Scientist: The target is UPF0225 protein SAMN06296378_1899 from Salinibacterium xinjiangense, or possibly one domain of it, and the binder is a nanobody.

Target sequence: MKERARELKAFVGDEAARCPCRSGLRYGECCKPLHAGTSPAPTAERLMRSRFSAFATDDARYLLATWHSSTRPAGLTLDGTLRWTRLEILSRSRGGMLDNEGTVEFVAHFHSPDGRGSQRENSRFIRESGAWSYLDGVVE

Starting nanobody: QVQLVESGGGLVQPGRSLRLSCAASGYTVSRSQQAWYRQAPGKQRELVASISTSGRTNYADSVKGRFTISRDNGKNTVYLQMNSLKPEDTAVYYCNVLAGRYWGQGTQVTVSS

Folding the sequences together gives this model.
């Protein structure tokens, strides 16, 4: 298996470091329980943040596991040259603990060999088998 | 800002061909996998085809043998060649880069007799 295939296992990071999702909490108190599978994401926003952390740490396994089956790719290779630096949550619609669908609009910032960049997306989330999952996004 | 712009859609008769293009700016497409998705009215978006960084391709069963995904790294563009089009292929087609991080706005394909 290639180095990236080895990363299909759960991400194991420094629990004391600040969480990559930029919540201000330590990783062990923020996204780690979601990445480790010990806690489900209670809301669409929590799932979205945990997926941002997974992109930031090249955790393809977590991204595939939290992807709605209708839109999930067969395999996933992430760009190891990107450094995700900031996540701004712009708005939310539904996606609460009692909802079955919701949206989270955000801007994700990164550095790449091509320079600094960003992507704004209004991501759609829906419950699949009781768990929140990423469905797709709309770019404005 | 990363932008993906799809083009090449239109109205065609069954059995004809179309070639979709996805031009990227702000991000080099060869760094990650790309995919084409489609969404028919009232349905969820579905994966149609993908191409990995190494060039490995994958296709939905409904399009195998008819559609071909390809990439031109020099033009920073991803293509979907659609042959033998059927009414069931009618949808908005979306380009996607880096597994859901970047989406285009879509291009309409309508296959109607």
């Amino acid at each position: 298996m290639k180095e990236r295939a080895r990363e299909l296992k759960a991400f194991v990071g420094d629990e004391a470091a600040r969480c990559p999702c930029r919540s201000g909490l330590r990783y062990g108190e923020c996204c780690k329980p979601l990445h480790a599978g010990t806690s489900p994401a209670p809301t669409a926003e929590r799932l979205m943040r945990s997926r941002f952390s997974a992109f930031a740490t090249d955790d393809a396994r977590y991204l595939l596991a939290t992807w709605h089956s209708s839109t999930r790719p067969a395999g996933l290779t992430l760009d190891g040259t990107l450094r995700w630096t900031r996540l701004e949550i712009l708005s939310r619609s539904r996606g609460g603990m009692l909802d079955n669908e919701g949206t989270v609009e955000f801007v994700a910032h990164f550095h790449s060999p091509d320079g600094r960049g960003s992507q704004r997306e209004n991501s759609r989330f829906i419950r699949e088998s009781g768990a929140w999952s990423y469905l797709d996004g709309v770019v404005e | 800002q990363v932008q993906l712009v799809e083009s090449g859609g239109g109205l065609v008769q069954p059995g004809r061909s179309l070639r979709l293009s996805c031009a990227a700016s702000g991000y080099t497409v060869s760094r990650s996998q790309q995919a084409w998705y489609r969404q028919a009215p009232g349905k969820q978006r579905e994966l149609v085809a993908s191409i990995s960084t190494s060039g490995r391709t994958n296709y939905a069963d409904s399009v195998k043998g008819r559609f071909t995904i390809s990439r031109d790294n020099g033009k920073n563009t991803v293509y979907l060649q659609m042959n033998s089009l059927k009414p069931e292929d009618t949808a908005v087609y979306y380009c996607n880069v880096l597994a859901g991080r970047y989406w285009g706005q879509g291009t309409q394909v309508t296959v109607s007799s």

Where does the nanobody sit?

Colleague: Against a long target loop from Ser70 to Leu82 and neighboring strands that include Trp84, Phe110, Gln119 and Tyr134. Numbering is sequential along each chain, rather than by an antibody scheme. Every structure and binding outcome here is computed, not measured. Each round tests a mutation against the incumbent, the best design so far.

Scientist: Ser32Val changes a CDR1 serine that only grazes the target's Thr77. Which way does predicted affinity move?

Colleague: Sharply downward, and no reliable pose emerges. Such light contact hardly explains that, though a branched side chain may disturb the loop's shape.

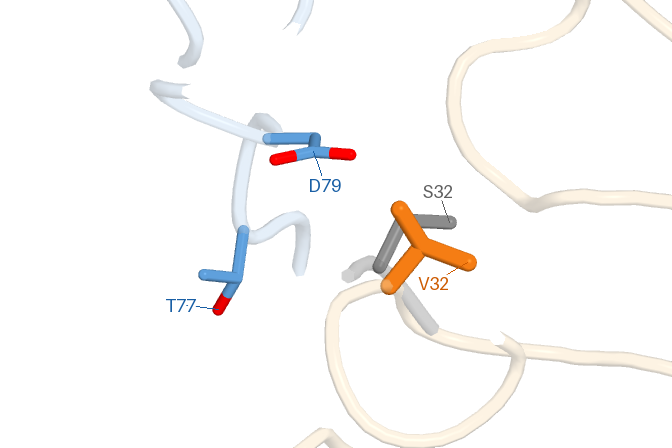
Ser32Val near the target's Thr77 and Asp79, with the old side chain gray, the new one orange and target residues blue. Throughout, dashed lines are the polar contacts of just the one model drawn; some don't hold up in repeat predictions, and the text doesn't count them.

Scientist: In CDR3, Leu98 rests against the target's Leu78 and Asp79. Tighter or looser binding after Leu98Asp?

Colleague: Far looser, by prediction, with no convincing placement. Aspartate would remove a hydrophobic contact and put negative charge near Asp79, and both are probably costly.

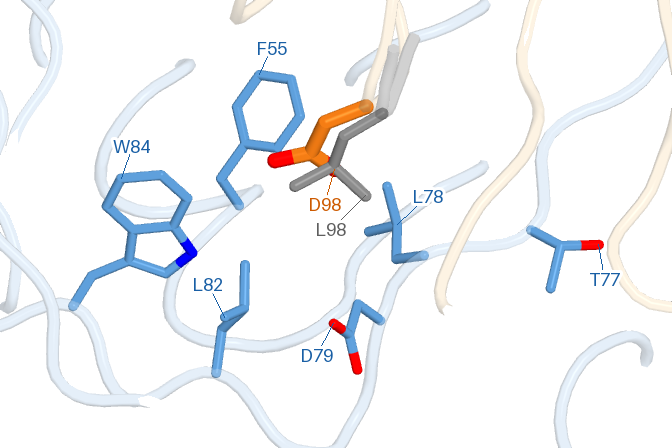
Leu98Asp overlaid on the incumbent's pose, with target residues including Leu78, Asp79 and Trp84.

Scientist: Gly100, also in CDR3, hydrogen-bonds through its backbone to the target's Tyr134. What does Gly100Glu do to the strength of the complex?

Colleague: It is predicted to weaken it greatly, leaving the pose uncertain. Glycine probably allows a close approach with no room for a long, charged side chain.

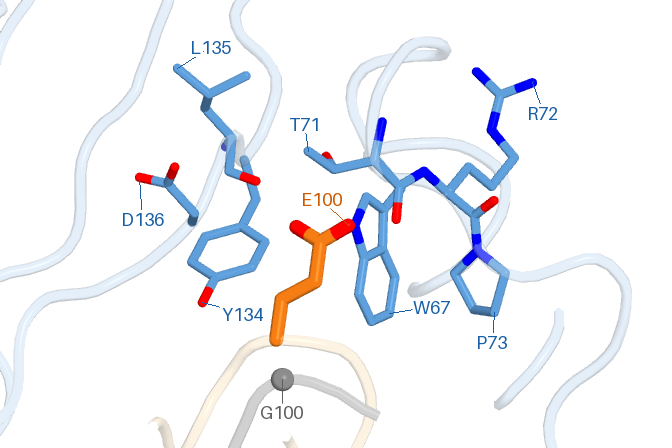
Gly100Glu overlaid on the incumbent's pose, near the target's Trp67, Tyr134 and Asp136.

Scientist: Tyr27 in CDR1 hydrogen-bonds to the target's Asp79 and packs against it and Leu82. In which direction does Tyr27Gln shift affinity?

Colleague: Expected affinity drops steeply, and the nanobody finds no dependable position. Glutamine can form hydrogen bonds, but apparently does not stand in for tyrosine here.

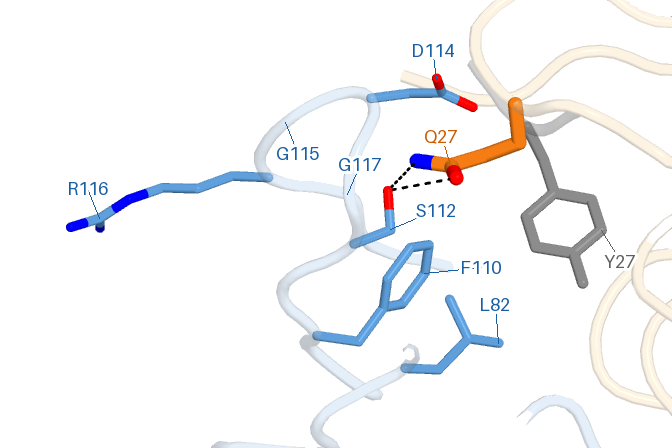
Tyr27Gln with the target's Leu82, Phe110, Ser112 and Asp114.

Scientist: Next door, Gly26 just brushes the target's Phe110. Is binding tighter or looser with Gly26Lys?

Colleague: Much looser in the prediction, with no trustworthy pose. The contacts don't explain it; the loop may need a backbone conformation that glycine adopts easily.

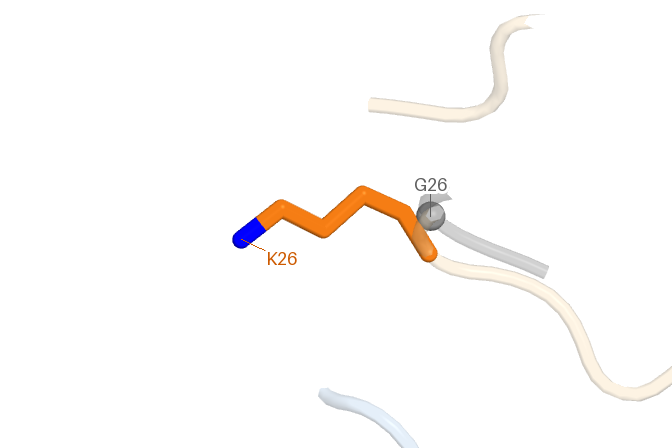
Gly26Lys overlaid on the incumbent's pose, with no target residue close enough to be drawn.

Scientist: Arg101 in CDR3 lies against the target's Phe55 and Trp84. How does Arg101Met affect the complex's strength?

Colleague: It strengthens the modelled complex, and this design becomes the incumbent. Methionine keeps both contacts, reaches the target's Phe106 and makes a backbone hydrogen bond to Gln119. Elsewhere, the binder's Gln33 stops packing on Leu76, and its Ala99 on Trp67. A flexible, uncharged chain probably suits this aromatic pocket better than a charge that is costly to bury.

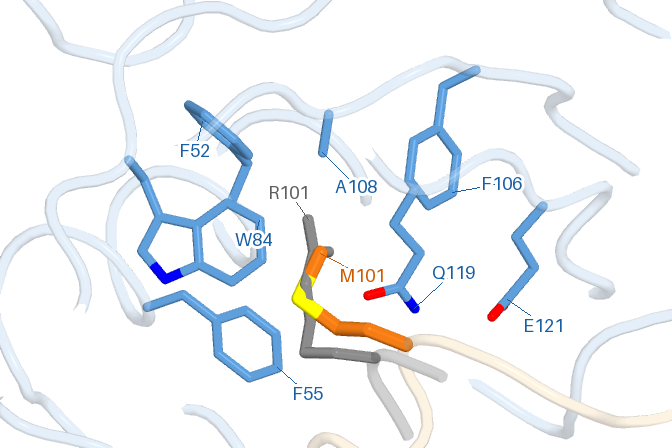
Arg101Met among the target's Phe55, Trp84, Phe106 and Gln119.

Scientist: Ala99 in CDR3 now touches the target's Leu76. Where does Ala99Leu send affinity?

Colleague: Downward, by prediction. Leucine packs against Leu78 and Leu82 instead. The binder's Leu98 picks up the target's Pro73, while its Tyr27 stops packing on Asp79. The extra bulk seems to disturb its neighbors' fit.

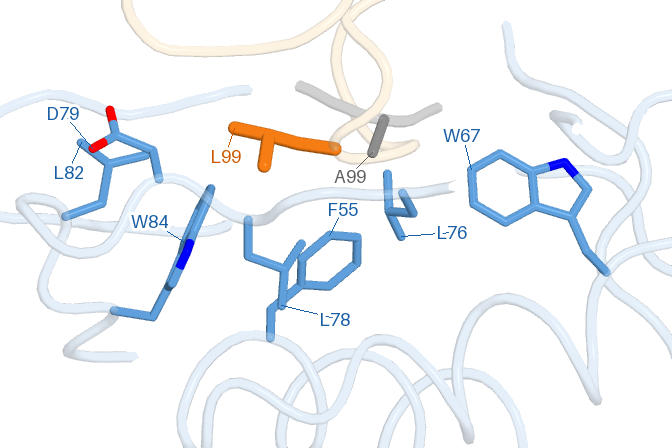
Ala99Leu near the target's Leu76, Leu78 and Leu82.

Scientist: Arg31 in CDR1 forms a salt bridge with the target's Asp114 and leans on Asp79 and Pro113. Tighter or looser after Arg31Ser?

Colleague: Far looser is the prediction, and no credible pose remains. Serine has neither the reach nor the charge for that bridge, which probably helps anchor CDR1 at this acidic patch.

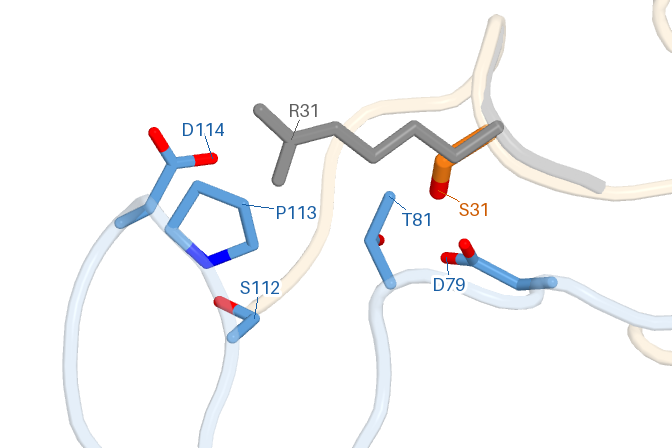
Arg31Ser overlaid on the incumbent's pose, beside the target's Asp79, Pro113 and Asp114.

Scientist: In this incumbent, Tyr27 hydrogen-bonds to the target's Asp79 and packs on Asp79, Leu82 and Phe110. What does Tyr27Trp do to the complex?

Colleague: It weakens predicted binding. Tryptophan keeps only the Leu82 contact, and the binder's Val2 loses its backbone hydrogen bond with the target's Ser118. The larger ring presumably fits this space less well.

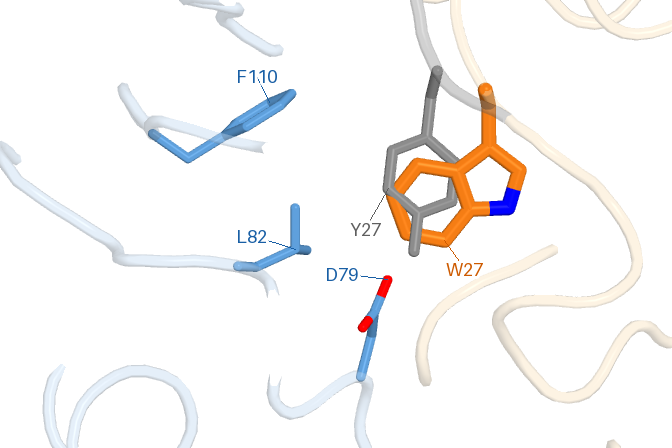
Tyr27Trp with the target's Asp79, Leu82 and Phe110.

Scientist: Tyr27Ser puts a small hydroxyl side chain in place of that same tyrosine. Which way does affinity go?

Colleague: Neither way; predicted affinity is about unchanged, and the incumbent stays. Serine only skims the target's Phe110, Ser112 and Asp114. However, the binder's Arg31 gains a salt bridge with Asp79, and its Gln33 packs on Leu76 and Thr77, which may offset the missing ring.

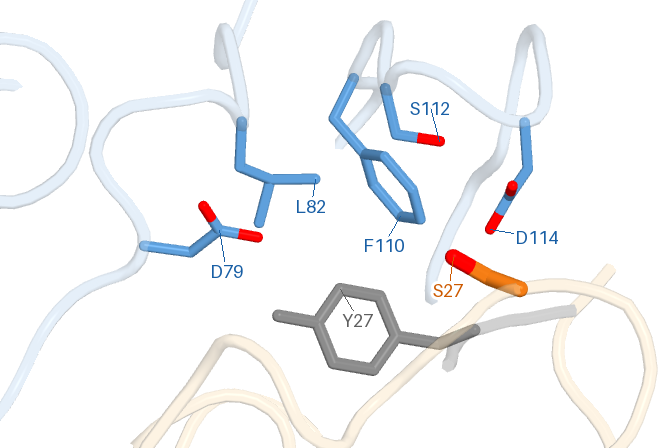
Tyr27Ser near the target's Asp79, Phe110, Ser112 and Asp114.

Scientist: Tyr27Phe keeps the ring that packs there and removes the hydroxyl. Tighter or looser?

Colleague: Looser, as computed. Phenylalanine makes no lasting contact with the target. The hydrogen bond to Asp79 may hold tyrosine's ring in place, whereas serine may be small enough to let neighbors compensate.

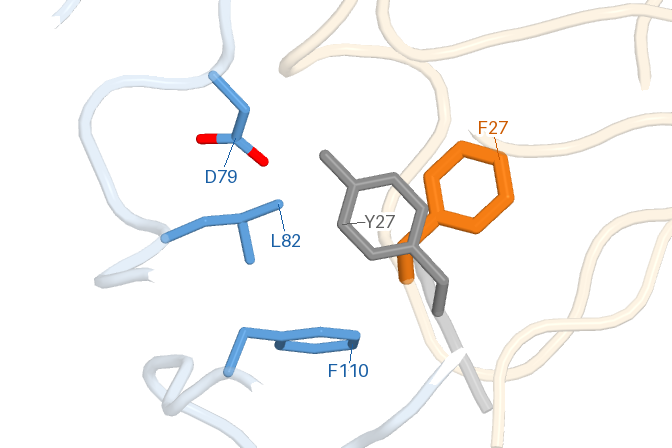
Tyr27Phe with the target's Asp79, Leu82 and Phe110.

Scientist: Tyr102 in CDR3 rests on the target's Gln119. What happens to the complex's strength with Tyr102Lys?

Colleague: The prediction is a much stronger complex, making this the incumbent, with Met101 carried along. Lysine keeps the Gln119 contact and hydrogen-bonds to the backbone of the target's Arg120. The binder's Gln1 now touches Ser118, and its Gln33 packs on Leu76 and gains a hydrogen bond to Thr77. Lysine's flexible chain probably lets its amine reach a backbone carbonyl while the surrounding interface settles.

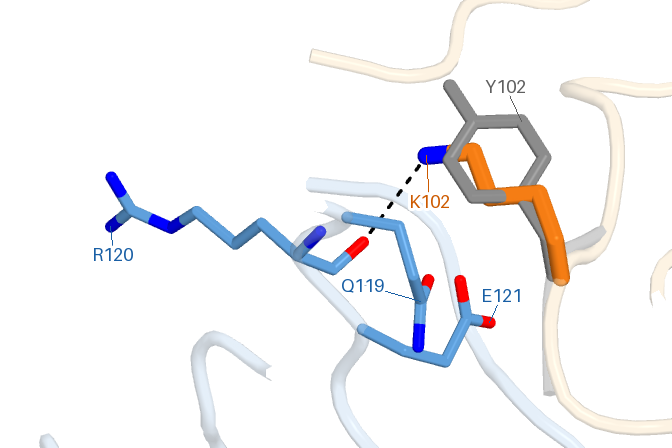
Tyr102Lys beside the target's Gln119, Arg120 and Glu121.

Scientist: Ala99 now sits against the target's Leu76 and Leu78. In which direction does Ala99Ser move affinity?

Colleague: Expected affinity falls a long way. Serine keeps Leu78 and hydrogen-bonds to the backbone of Asp79, but the pose shifts. The binder's Gln1 trades Ser118 for Arg120 and its Gln33 gains contacts with Asp79, while its Val2 loses Phe110 and Ser118. Taken with the leucine result, this suggests the position needs something both small and nonpolar.

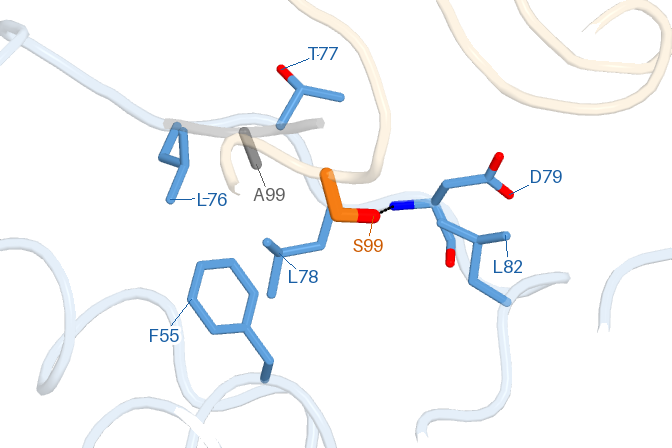
Ala99Ser near the target's Leu76, Leu78 and Asp79.

Scientist: Met101 packs on the target's Phe55, Trp84, Phe106 and Gln119, with a backbone hydrogen bond to Gln119. Is binding tighter or looser when Met101Arg restores the original residue?

Colleague: Predicted binding is far looser, with no reliable pose. That fits a pocket preferring an uncharged side chain. The starting design did dock with arginine, so having the positive Lys102 next to it may add to the penalty.

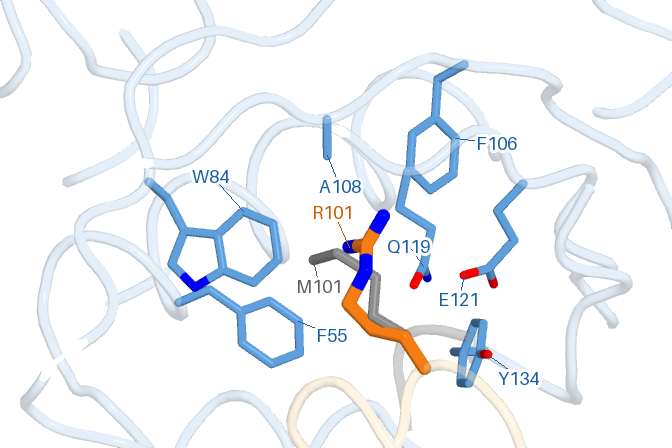
Met101Arg among the target's Phe55, Trp84, Phe106 and Gln119.

Scientist: Leu98 now packs against the target's Trp84 and Gln119. What does Leu98Val do to the strength of the complex?

Colleague: It greatly weakens the modelled complex. Valine makes only glancing contact with Phe55 and Tyr134, the pose moves, and the binder's Gln33 loses a hydrogen bond to Thr77. Since aspartate also fared badly, the position probably needs leucine's reach as well as its hydrophobicity.

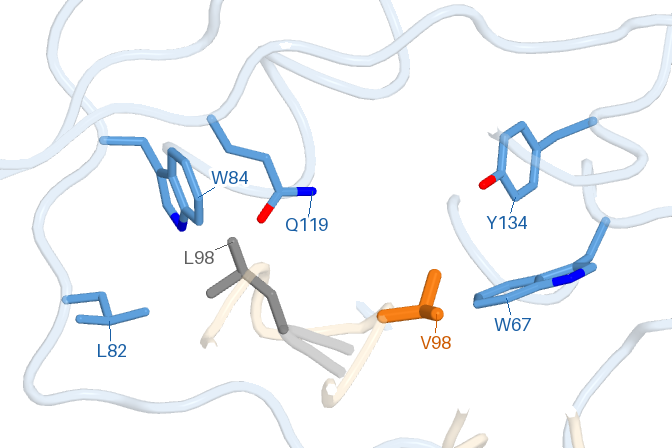
Leu98Val near the target's Trp84, Gln119 and Tyr134.

Scientist: Which design comes out best overall?

Colleague: The one carrying Arg101Met and Tyr102Lys. It is predicted to bind far better than the start, with a confidently modelled interface.

Final nanobody: QVQLVESGGGLVQPGRSLRLSCAASGYTVSRSQQAWYRQAPGKQRELVASISTSGRTNYADSVKGRFTISRDNGKNTVYLQMNSLKPEDTAVYYCNVLAGMKWGQGTQVTVSS

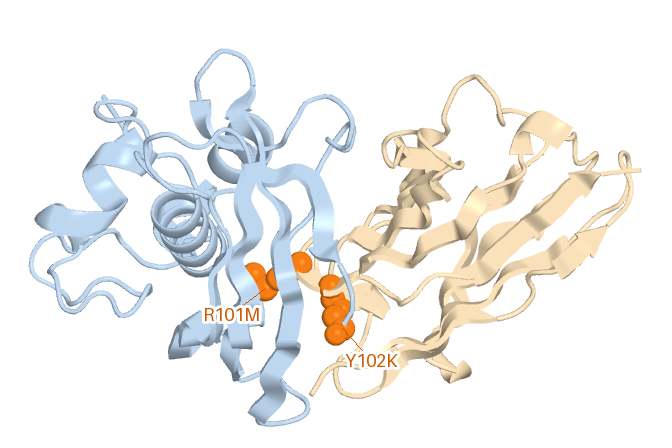
The whole final complex, with the target pale blue, the binder pale orange and the changed side chains, Met101 and Lys102, as orange spheres.

Scientist: So what does this target want from a binder?

Colleague: The predictions favor a closely fitted, largely nonpolar CDR3. That means leucine at 98 against the target's Trp84, a small alanine at 99 against Leu76 and Leu78, glycine at 100 by Tyr134, and methionine at 101 in the pocket of Phe55, Trp84 and Phe106. With that methionine present, they favor lysine at 102, reaching the backbone of the target's Arg120.

In CDR1, they favor keeping Gly26, Ser32 and the Arg31 that pairs with the target's Asp114. Position 27 does about equally well with tyrosine or serine. The binder's Gln33 and framework residues Val2, Tyr37, Arg45 and Trp103 also make contacts, though their importance is untested.

The predictions argue against charge at 98, 100 or 101, a shorter side chain at 98, and bulk or polarity at 99. They also disfavor glutamine, tryptophan or phenylalanine at 27, losing the arginine at 31, and enlarging 26 or 32, however little those positions seem to touch.